# Editing a minibinder against an actinomycete NAD(+) kinase

The binder covers a surface of NAD(+) kinase from Actinomycetota made mostly of β-strands and their connecting loops, where hydrophobic side chains lie among arginines and acidic residues. The 65-residue minibinder pairs three of its own strands with the target's backbone, and its helices add further contacts.

Target sequence: MDAPSGGATETAVLALNEAVLEKTAAGHTIRLDVALDGAYFTPYAADGLIVATATGSTAYAFSARGPIVEPTHRALLLTPVSPHMLFDRTLILDDDSDVCLTVSGNREAALVVDGRHLGDLQPGDIVRCRASSHVARLVLSGPRDFHAILKAKFGLSDR

Starting binder: SKYFILDFEPVQIMLIPYSDPEAAVREAEEESRKEGEPDAIIIVLDEDGNVVKSNDEAVFRQLNQ

Co-folded model of the target and the binder:
């Protein structure tokens, strides 16, 4: 996928939990052409597509039926939202994967990163997701049990 | 056509007992430097999971709105 020149906007934005391309409030399903590591993969037809980190796996990606991933695991999760296609499962990728999403079809998509609406995308617009050259480190004030946090967050039984 | 580049941060967890979030940032930065990650983004959480400090102002604002 080549970046367009002239009139195109190149914006580098950090994503800690997830990036989501999703239908607008007035729209129907969107279509996204997905390329992985420079090779065309498949089109997605869905209400949205989530690219999440392990830290983001308990957020929107979880609601879209993606797996919970321990936050120390190095991965990117590609999860469709309400897909209108047979391939409806999360694809788990190495964290150094290059994921390129091109808006296709005839409907716009909203770009939301870590819960912030960055803008609307028109057919032909491109979002490229890649590993950062930086590592984020979460400093906790004391011992924390991720599994206990999960139990509390999702109301899981001791029985 | 618009073209966005999204940089996804791999996340690692450090357990550093602290009473001073700024000291916790400095300790995490030093440990990260020793591990070959001099540009690590440090995010300090309190007991409730709120972000109370970071060594990156843009990330801090993004996480705290």
């Amino acid at each position: 996928m080549d970046a367009p020149s002239g009139g195109a906007t190149e914006t580098a934005v950090l994503a800690l939990n997830e990036a989501v391309l999703e239908k607008t409030a007035a729209g129907h399903t969107i279509r996204l052409d997905v390329a992985l590591d420079g090779a065309y993969f498949t089109p997605y037809a869905a209400d949205g597509l989530i690219v999440a980190t392990a830290t983001g796996s308990t957020a929107y990606a979880f609601s879209a039926r993606g797996p919970i991933v321990e936050p120390t695991h190095r991965a990117l999760l590609l999860t469709p939202v309400s897909p209108h296609m047979l391939f409806d499962r999360t694809l788990i990728l190495d964290d150094d994967s290059d994921v390129c999403l091109t808006v296709s079809g005839n409907r716009e998509a909203a770009l939301v990163v870590d819960g912030r609406h960055l803008g609307d995308l028109q057919p032909g617009d491109i979002v490229r997701c890649r590993a950062s050259s930086h590592v984020a480190r979460l400093v906790l004030s004391g011992p924390r049990d991720f599994h206990a946090i999960l139990k509390a967050k999702f109301g899981l039984s001791d029985r | 056509s618009k073209y966005f580049i999204l940089d996804f941060e791999p996340v690692q967890i450090m357990l550093i007992p602290y009473s001073d979030p700024e000291a916790a940032v400095r300790e995490a930065e030093e440990e990260s430097r020793k591990e070959g990650e001099p540009d690590a983004i440090i995010i300090v959480l309190d007991e409730d999971g709120n972000v109370v400090k970071s060594n990156d102002e843009a990330v801090f604002r993004q996480l705290n709105q």

All structures and binding changes here are computed, not measured in the laboratory. Each variant is compared with its parent, the best design so far, and its edits are carried forward only if predicted binding improves.

## I5M

The I5M variant is predicted to keep its affinity. In the binder's first strand, methionine preserves the backbone hydrogen bonds to target T11 and V13 and the contact with R130. It also reaches target A12 and R128, without evident benefit.

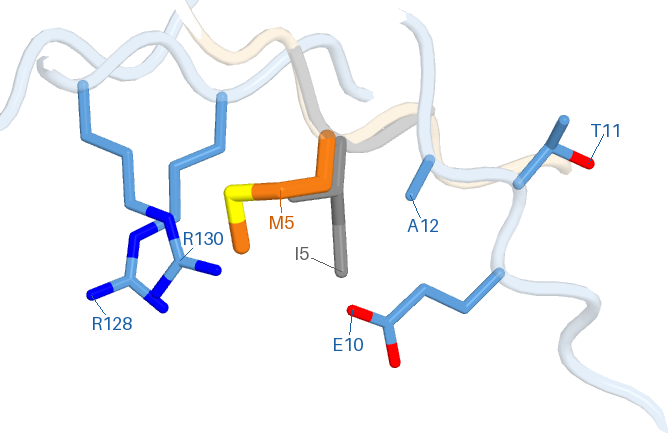
I5M beside target A12, R128 and R130, with the old side chain gray, the new one orange and target residues blue. The close-ups each come from a single predicted structure, whose polar contacts are dashed; the description keeps to bonds found in a majority of the models.

## Y18W

Of the parent and the Y18W variant, the better predicted binder is the variant. Tyrosine in this binder loop touches target L140 and S141, whereas tryptophan touches only S141. Contacts appear elsewhere, including binder M14 against target V139, but the local ones do not explain the gain. Y18W is carried forward.

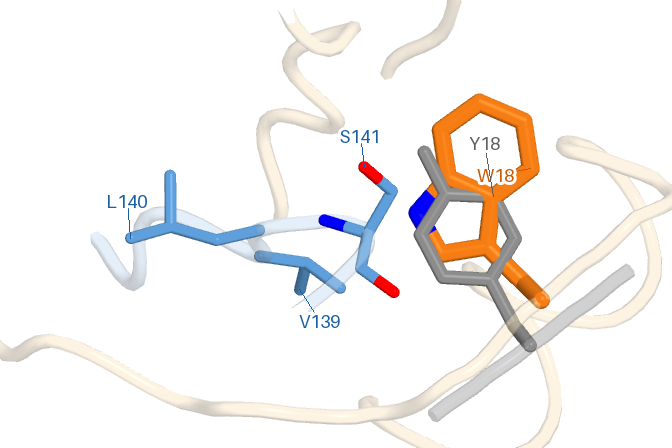
Y18W with target V139, L140 and S141.

## L45E/A58E

L45E/A58E strengthens predicted binding. In the binder's third strand, E45 gives up leucine's contact with target L140 and forms a salt bridge to target R144. In the second helix, where alanine had no lasting contact, E58 pairs with target R116. Charge complementarity plausibly helps, though neither edit can be credited alone. Both are carried forward.

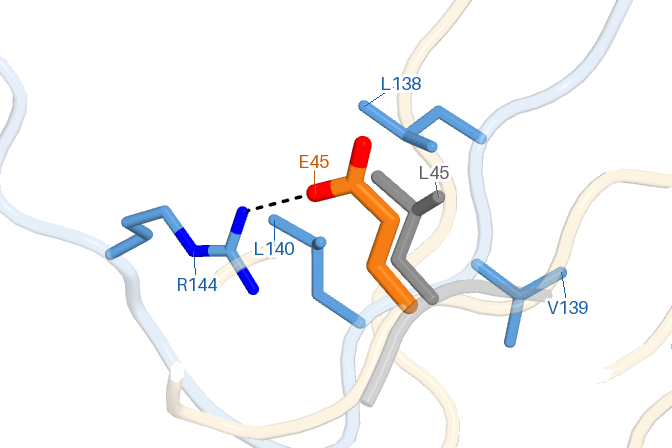
L45E with target L138, V139, L140 and R144.

## E9M

The E9M variant gains greatly in predicted affinity. In the loop after the binder's first strand, methionine loses glutamate's hydrogen bond to target S132, stays against L14, L16 and H134, and adds A136. These largely nonpolar surroundings probably suit a flexible hydrophobic chain better than a carboxylate, which is costly to remove from water. E9M joins the parent.

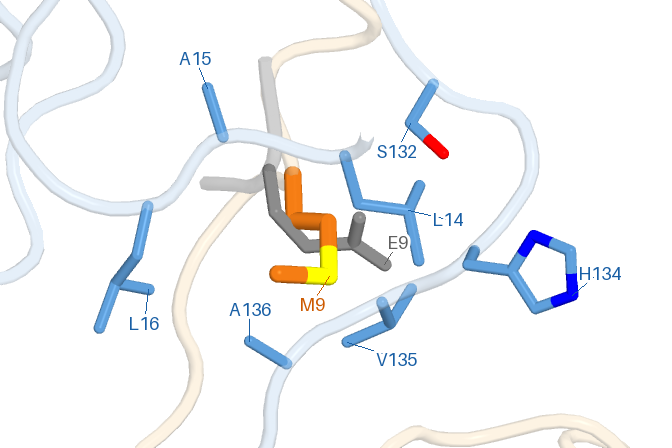
E9M among target L14, L16, S132, H134 and A136.

## Y3F/I5H

Between the parent and the Y3F/I5H variant, the prediction favors neither. In the binder's first strand, F3 loses tyrosine's contacts with target A3, P4 and R128. Binder H5 gains a hydrogen bond to target E10 but leaves target R130, which also loses its salt bridge to binder D7. These changes may offset one another, or each may matter little.

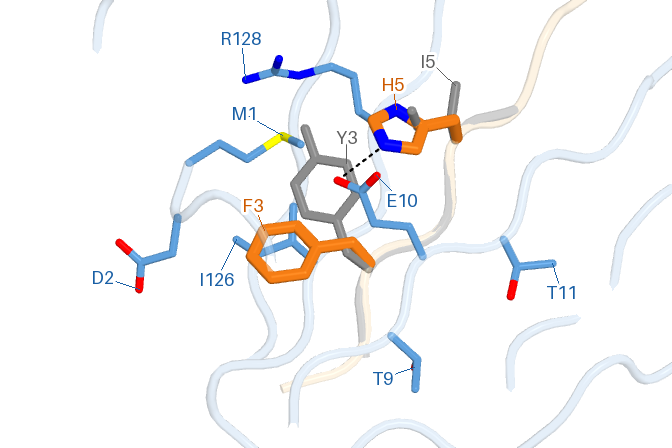
Y3F/I5H with target T9, E10, T11, I126 and R128.

## K2R

K2R leaves predicted binding essentially unchanged. Near the binder's amino terminus, arginine reproduces lysine's salt bridge to target D125 and its hydrogen bond to the backbone of target D120. Either long, positive side chain appears adequate.

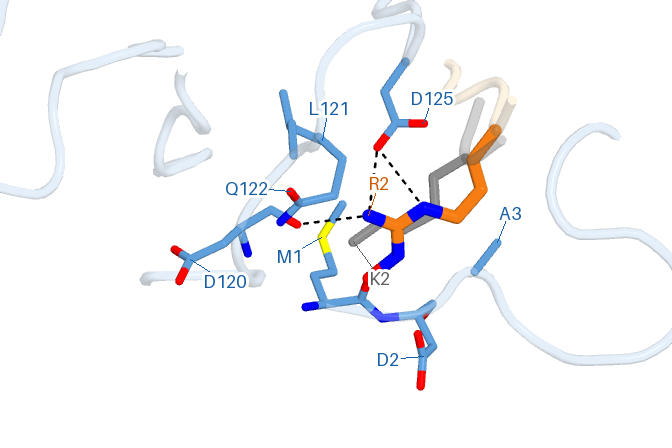
K2R with target D120, L121 and D125.

## Y3F

The Y3F variant is expected to keep its affinity. Without its hydroxyl, this first-strand ring still lies against target P4, E10 and I126. Contacts with target A3 and R128 disappear, as do backbone hydrogen bonds to T9 and T11, suggesting that this end of the strand tolerates some loosening.

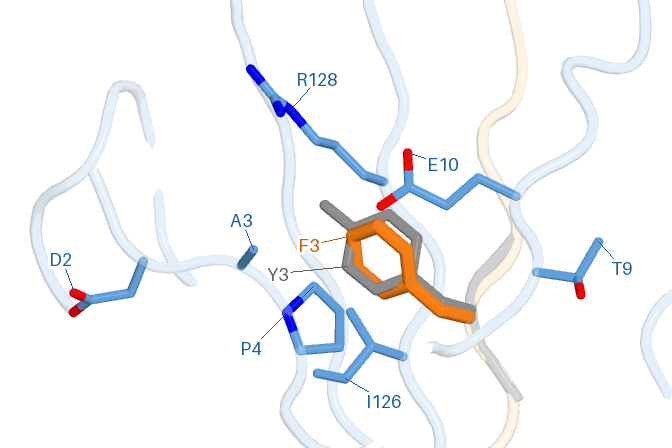
Y3F with target A3, P4, E10, I126 and R128.

## V11I

Of the parent and the V11I variant, the better predicted binder is the parent. Valine in the binder's second strand meets target T55 and L138, while isoleucine retains only T55. The site may be too closely fitted to accept an extra carbon.

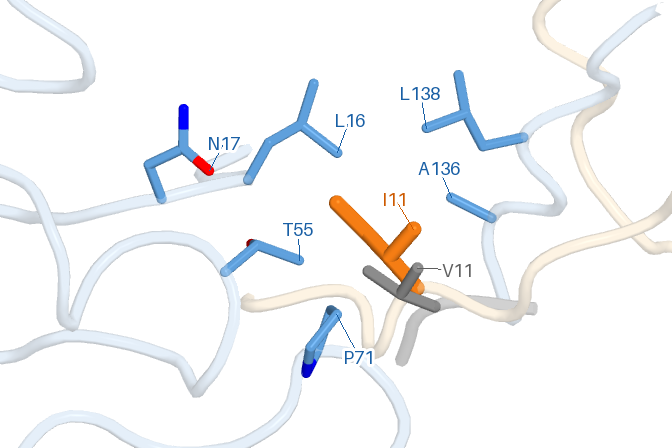
V11I with target T55, P71 and L138.

## L15I/A24W

L15I/A24W greatly weakens predicted binding. In the binder's second strand, I15 trades target L140 for G142 and keeps P143. In the first helix, alanine only grazed target V139, whereas tryptophan presses against V139 and S141. Binder M14 and W18 lose their respective contacts with those residues. The large ring may displace its neighbors, but its effect cannot be separated from that of L15I.

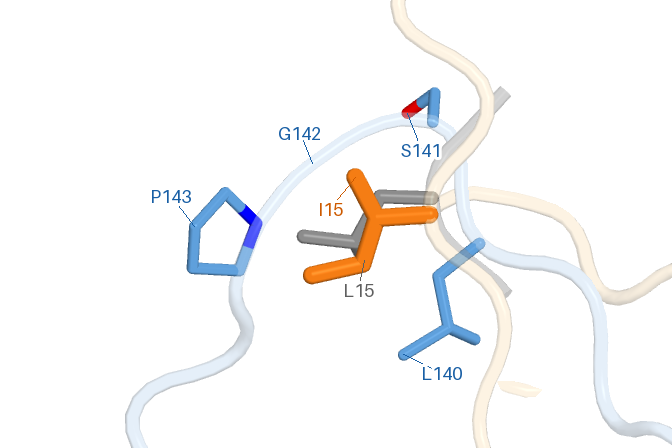
L15I with target L140, S141, G142 and P143.

## E37L/E45L

The E37L/E45L variant gains predicted affinity. Binder loop residue 37 keeps its contact with target R137 and loses V135. Restoring binder L45 sacrifices the salt bridge to target R144 but places a nonpolar chain against both L138 and L140. Better packing or the removal of partly buried charge could account for the gain, and the bridge appears dispensable. Both edits are carried forward.

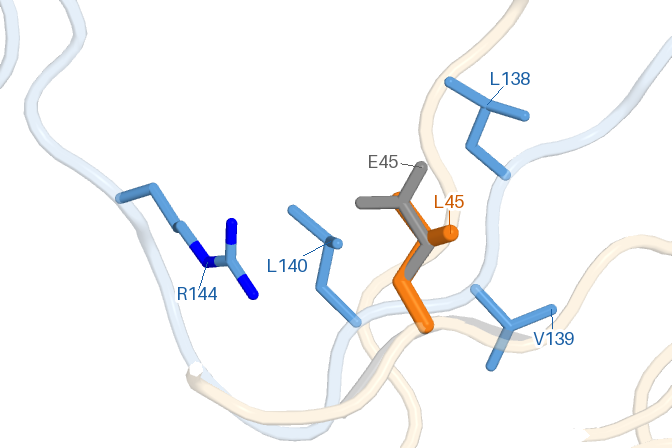
E45L with target L138, V139, L140 and R144.

## L15F

Of the parent and the L15F variant, neither is predicted to bind better. Phenylalanine in the binder's second strand retains leucine's contacts with target L140 and P143 and adds G142. There seems to be room for a ring, but little reward for it.

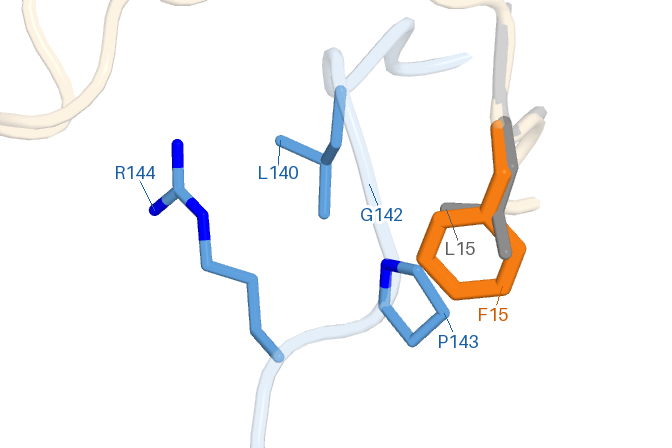
L15F with target L140, G142 and P143.

## I5V/L63Y

I5V/L63Y weakens predicted binding. Binder V5 keeps isoleucine's side-chain partners but loses the backbone hydrogen bond to target T11. In the second helix, Y63 adds hydrogen bonds to target D114 and the backbone of L16, residues that leucine already touched. Meanwhile, the salt bridge from binder E58 to target R116 disappears. The new bonds may not repay these disturbances, and either edit could be responsible.

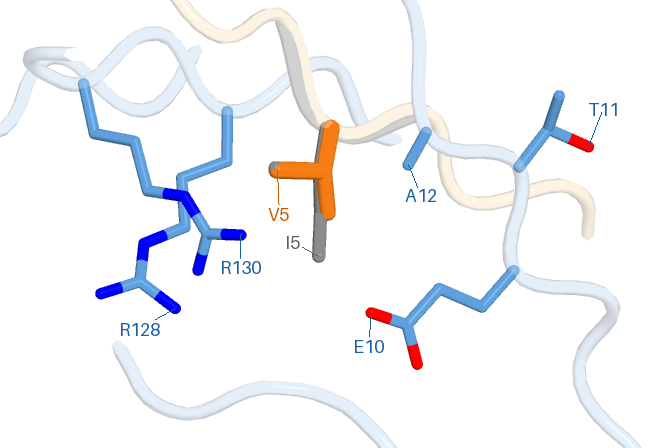
I5V with target E10, T11, A12 and R130.

## I5Y

The I5Y variant keeps its modelled affinity. Tyrosine exchanges contact with target E10 for R128, while retaining A12, R130 and the backbone pairing. This first-strand position appears to accept an aromatic side chain as readily as an aliphatic one.

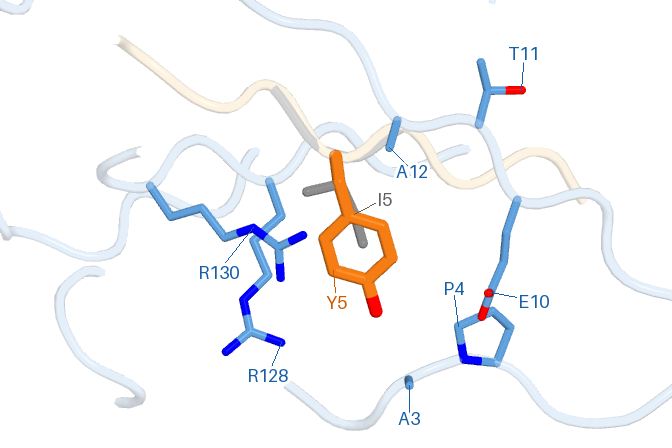
I5Y with target E10, A12, R128 and R130.

## Q12W

Between the parent and the Q12W variant, the prediction favors the parent by a wide margin. Glutamine in the binder's second strand hydrogen-bonds to target R137. Tryptophan keeps the backbone pairing and lies against target R74, V135 and R137, but cannot accept that bond. Binder I13 also loses contact with target L138. Lost polar pairing and added bulk probably both contribute.

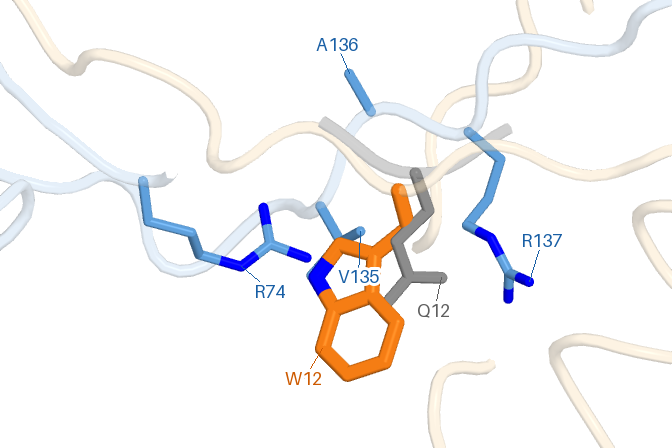
Q12W with target R74, V135, A136 and R137.

## I41A

I41A weakens computed binding. Alanine in the binder's third strand preserves the backbone pairing and the contact with target H134, but no longer reaches target L14. Binder V59 loses L14 too, suggesting that isoleucine supports a small hydrophobic cluster.

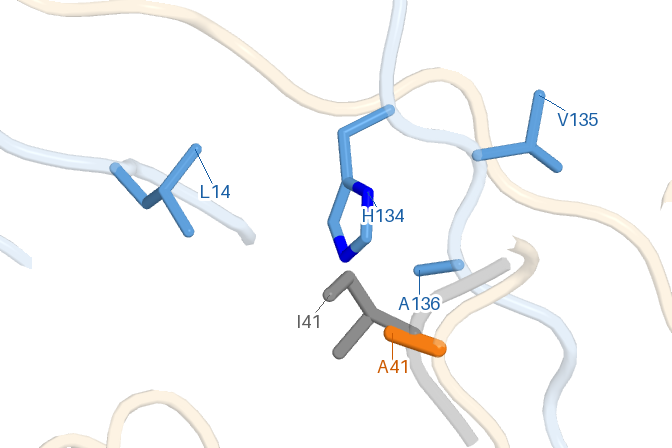
I41A with target L14, H134 and V135.

## I5W/I16W

The I5W/I16W variant is predicted to retain its affinity. Like tyrosine, binder W5 exchanges target E10 for R128. In the second strand, W16 loses isoleucine's contact with target V139. Both positions keep their backbone hydrogen bonds, which may matter more here than side-chain identity.

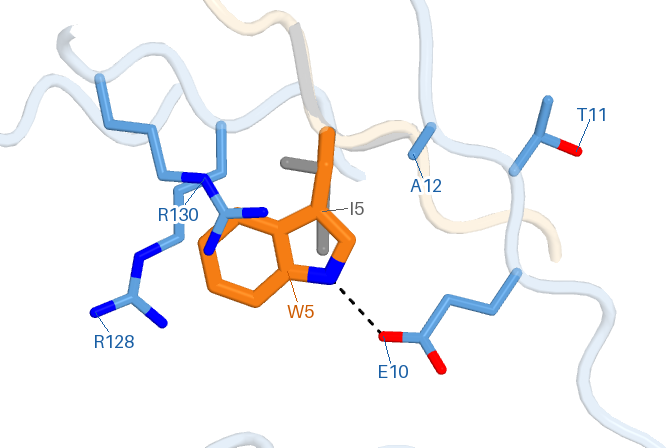
I5W with target E10, A12, R128 and R130.

## F4L/D48E

Of the parent and the F4L/D48E variant, neither has a clear predicted advantage. In the binder's first strand, L4 keeps the backbone pairing and contact with target V127 but loses T11, L111, L118 and L121. Binder loop residue E48 just brushes target R144, where aspartate had no stable partner. The contacts do not explain why so much lost packing is tolerated.

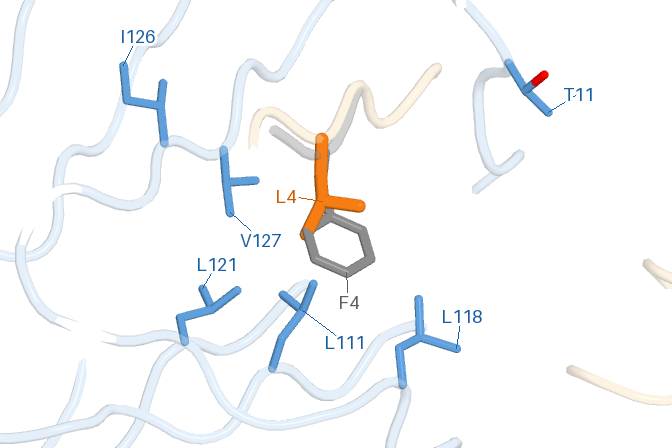
F4L with target T11, L111, L118, L121 and V127.

## F8E/D39H

F8E/D39H greatly weakens predicted binding. Binder F8, in the first strand, fills a pocket lined by target A15, E18, A19, V51, T53, L76 and C129, of which glutamate reaches only T53 and L76. Binder loop residue 39 loses its backbone hydrogen bond to target H134. Placing a charge in a mostly nonpolar pocket is a likely cost, although neither edit is tested alone.

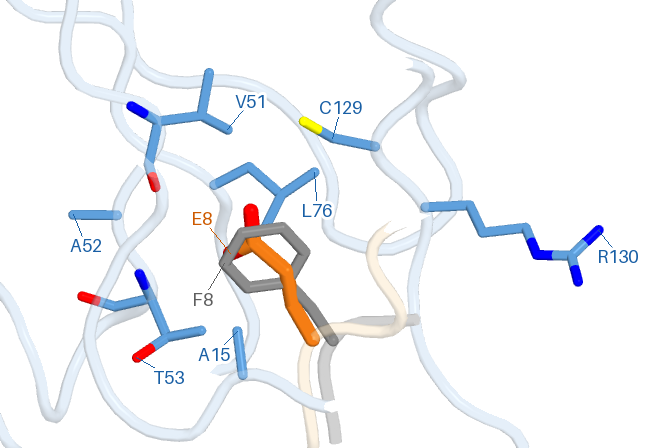
F8E with target A15, V51, T53, L76 and C129.

## The resulting design: E9M/Y18W/E37L/A58E

The best design overall carries E9M/Y18W/E37L/A58E, with position 45 returned to leucine. It is predicted to bind far better than the starting binder, and its interface is modelled with confidence.

Final binder: SKYFILDFMPVQIMLIPWSDPEAAVREAEEESRKEGLPDAIIIVLDEDGNVVKSNDEEVFRQLNQ

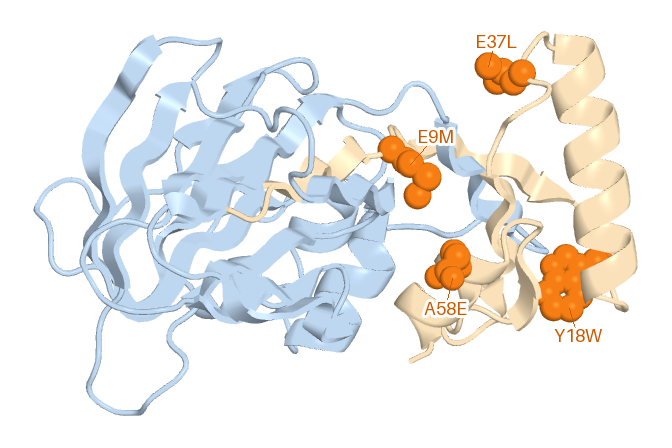
The whole final complex, with the target pale blue, the binder pale orange and the side chains changed by E9M/Y18W/E37L/A58E as orange spheres.

## What this target wants from a binder

The predictions favor a binder whose three strands pair with the target's backbone and carry well-fitted nonpolar side chains. The clearest preferences are for binder methionine at 9 and isoleucine at 41, both beside target L14, a compact valine at 11, and glutamine at 12 to accept a hydrogen bond from target R137. Tryptophan is favored at binder position 18, for unclear reasons. Paired edits give less direct support for binder phenylalanine at 8, leucines at 37 and 45, and glutamate at 58 opposite target R116.

Binder position 2 accepts lysine or arginine, 3 tyrosine or phenylalanine, 15 leucine or phenylalanine, and 5 a range of larger side chains. The predictions discourage added bulk at 11 or 12 and truncation at 41. They also disfavor F8E/D39H, L15I/A24W and I5V/L63Y, which suggests keeping charge out of the nonpolar pocket and avoiding new contacts that displace established ones.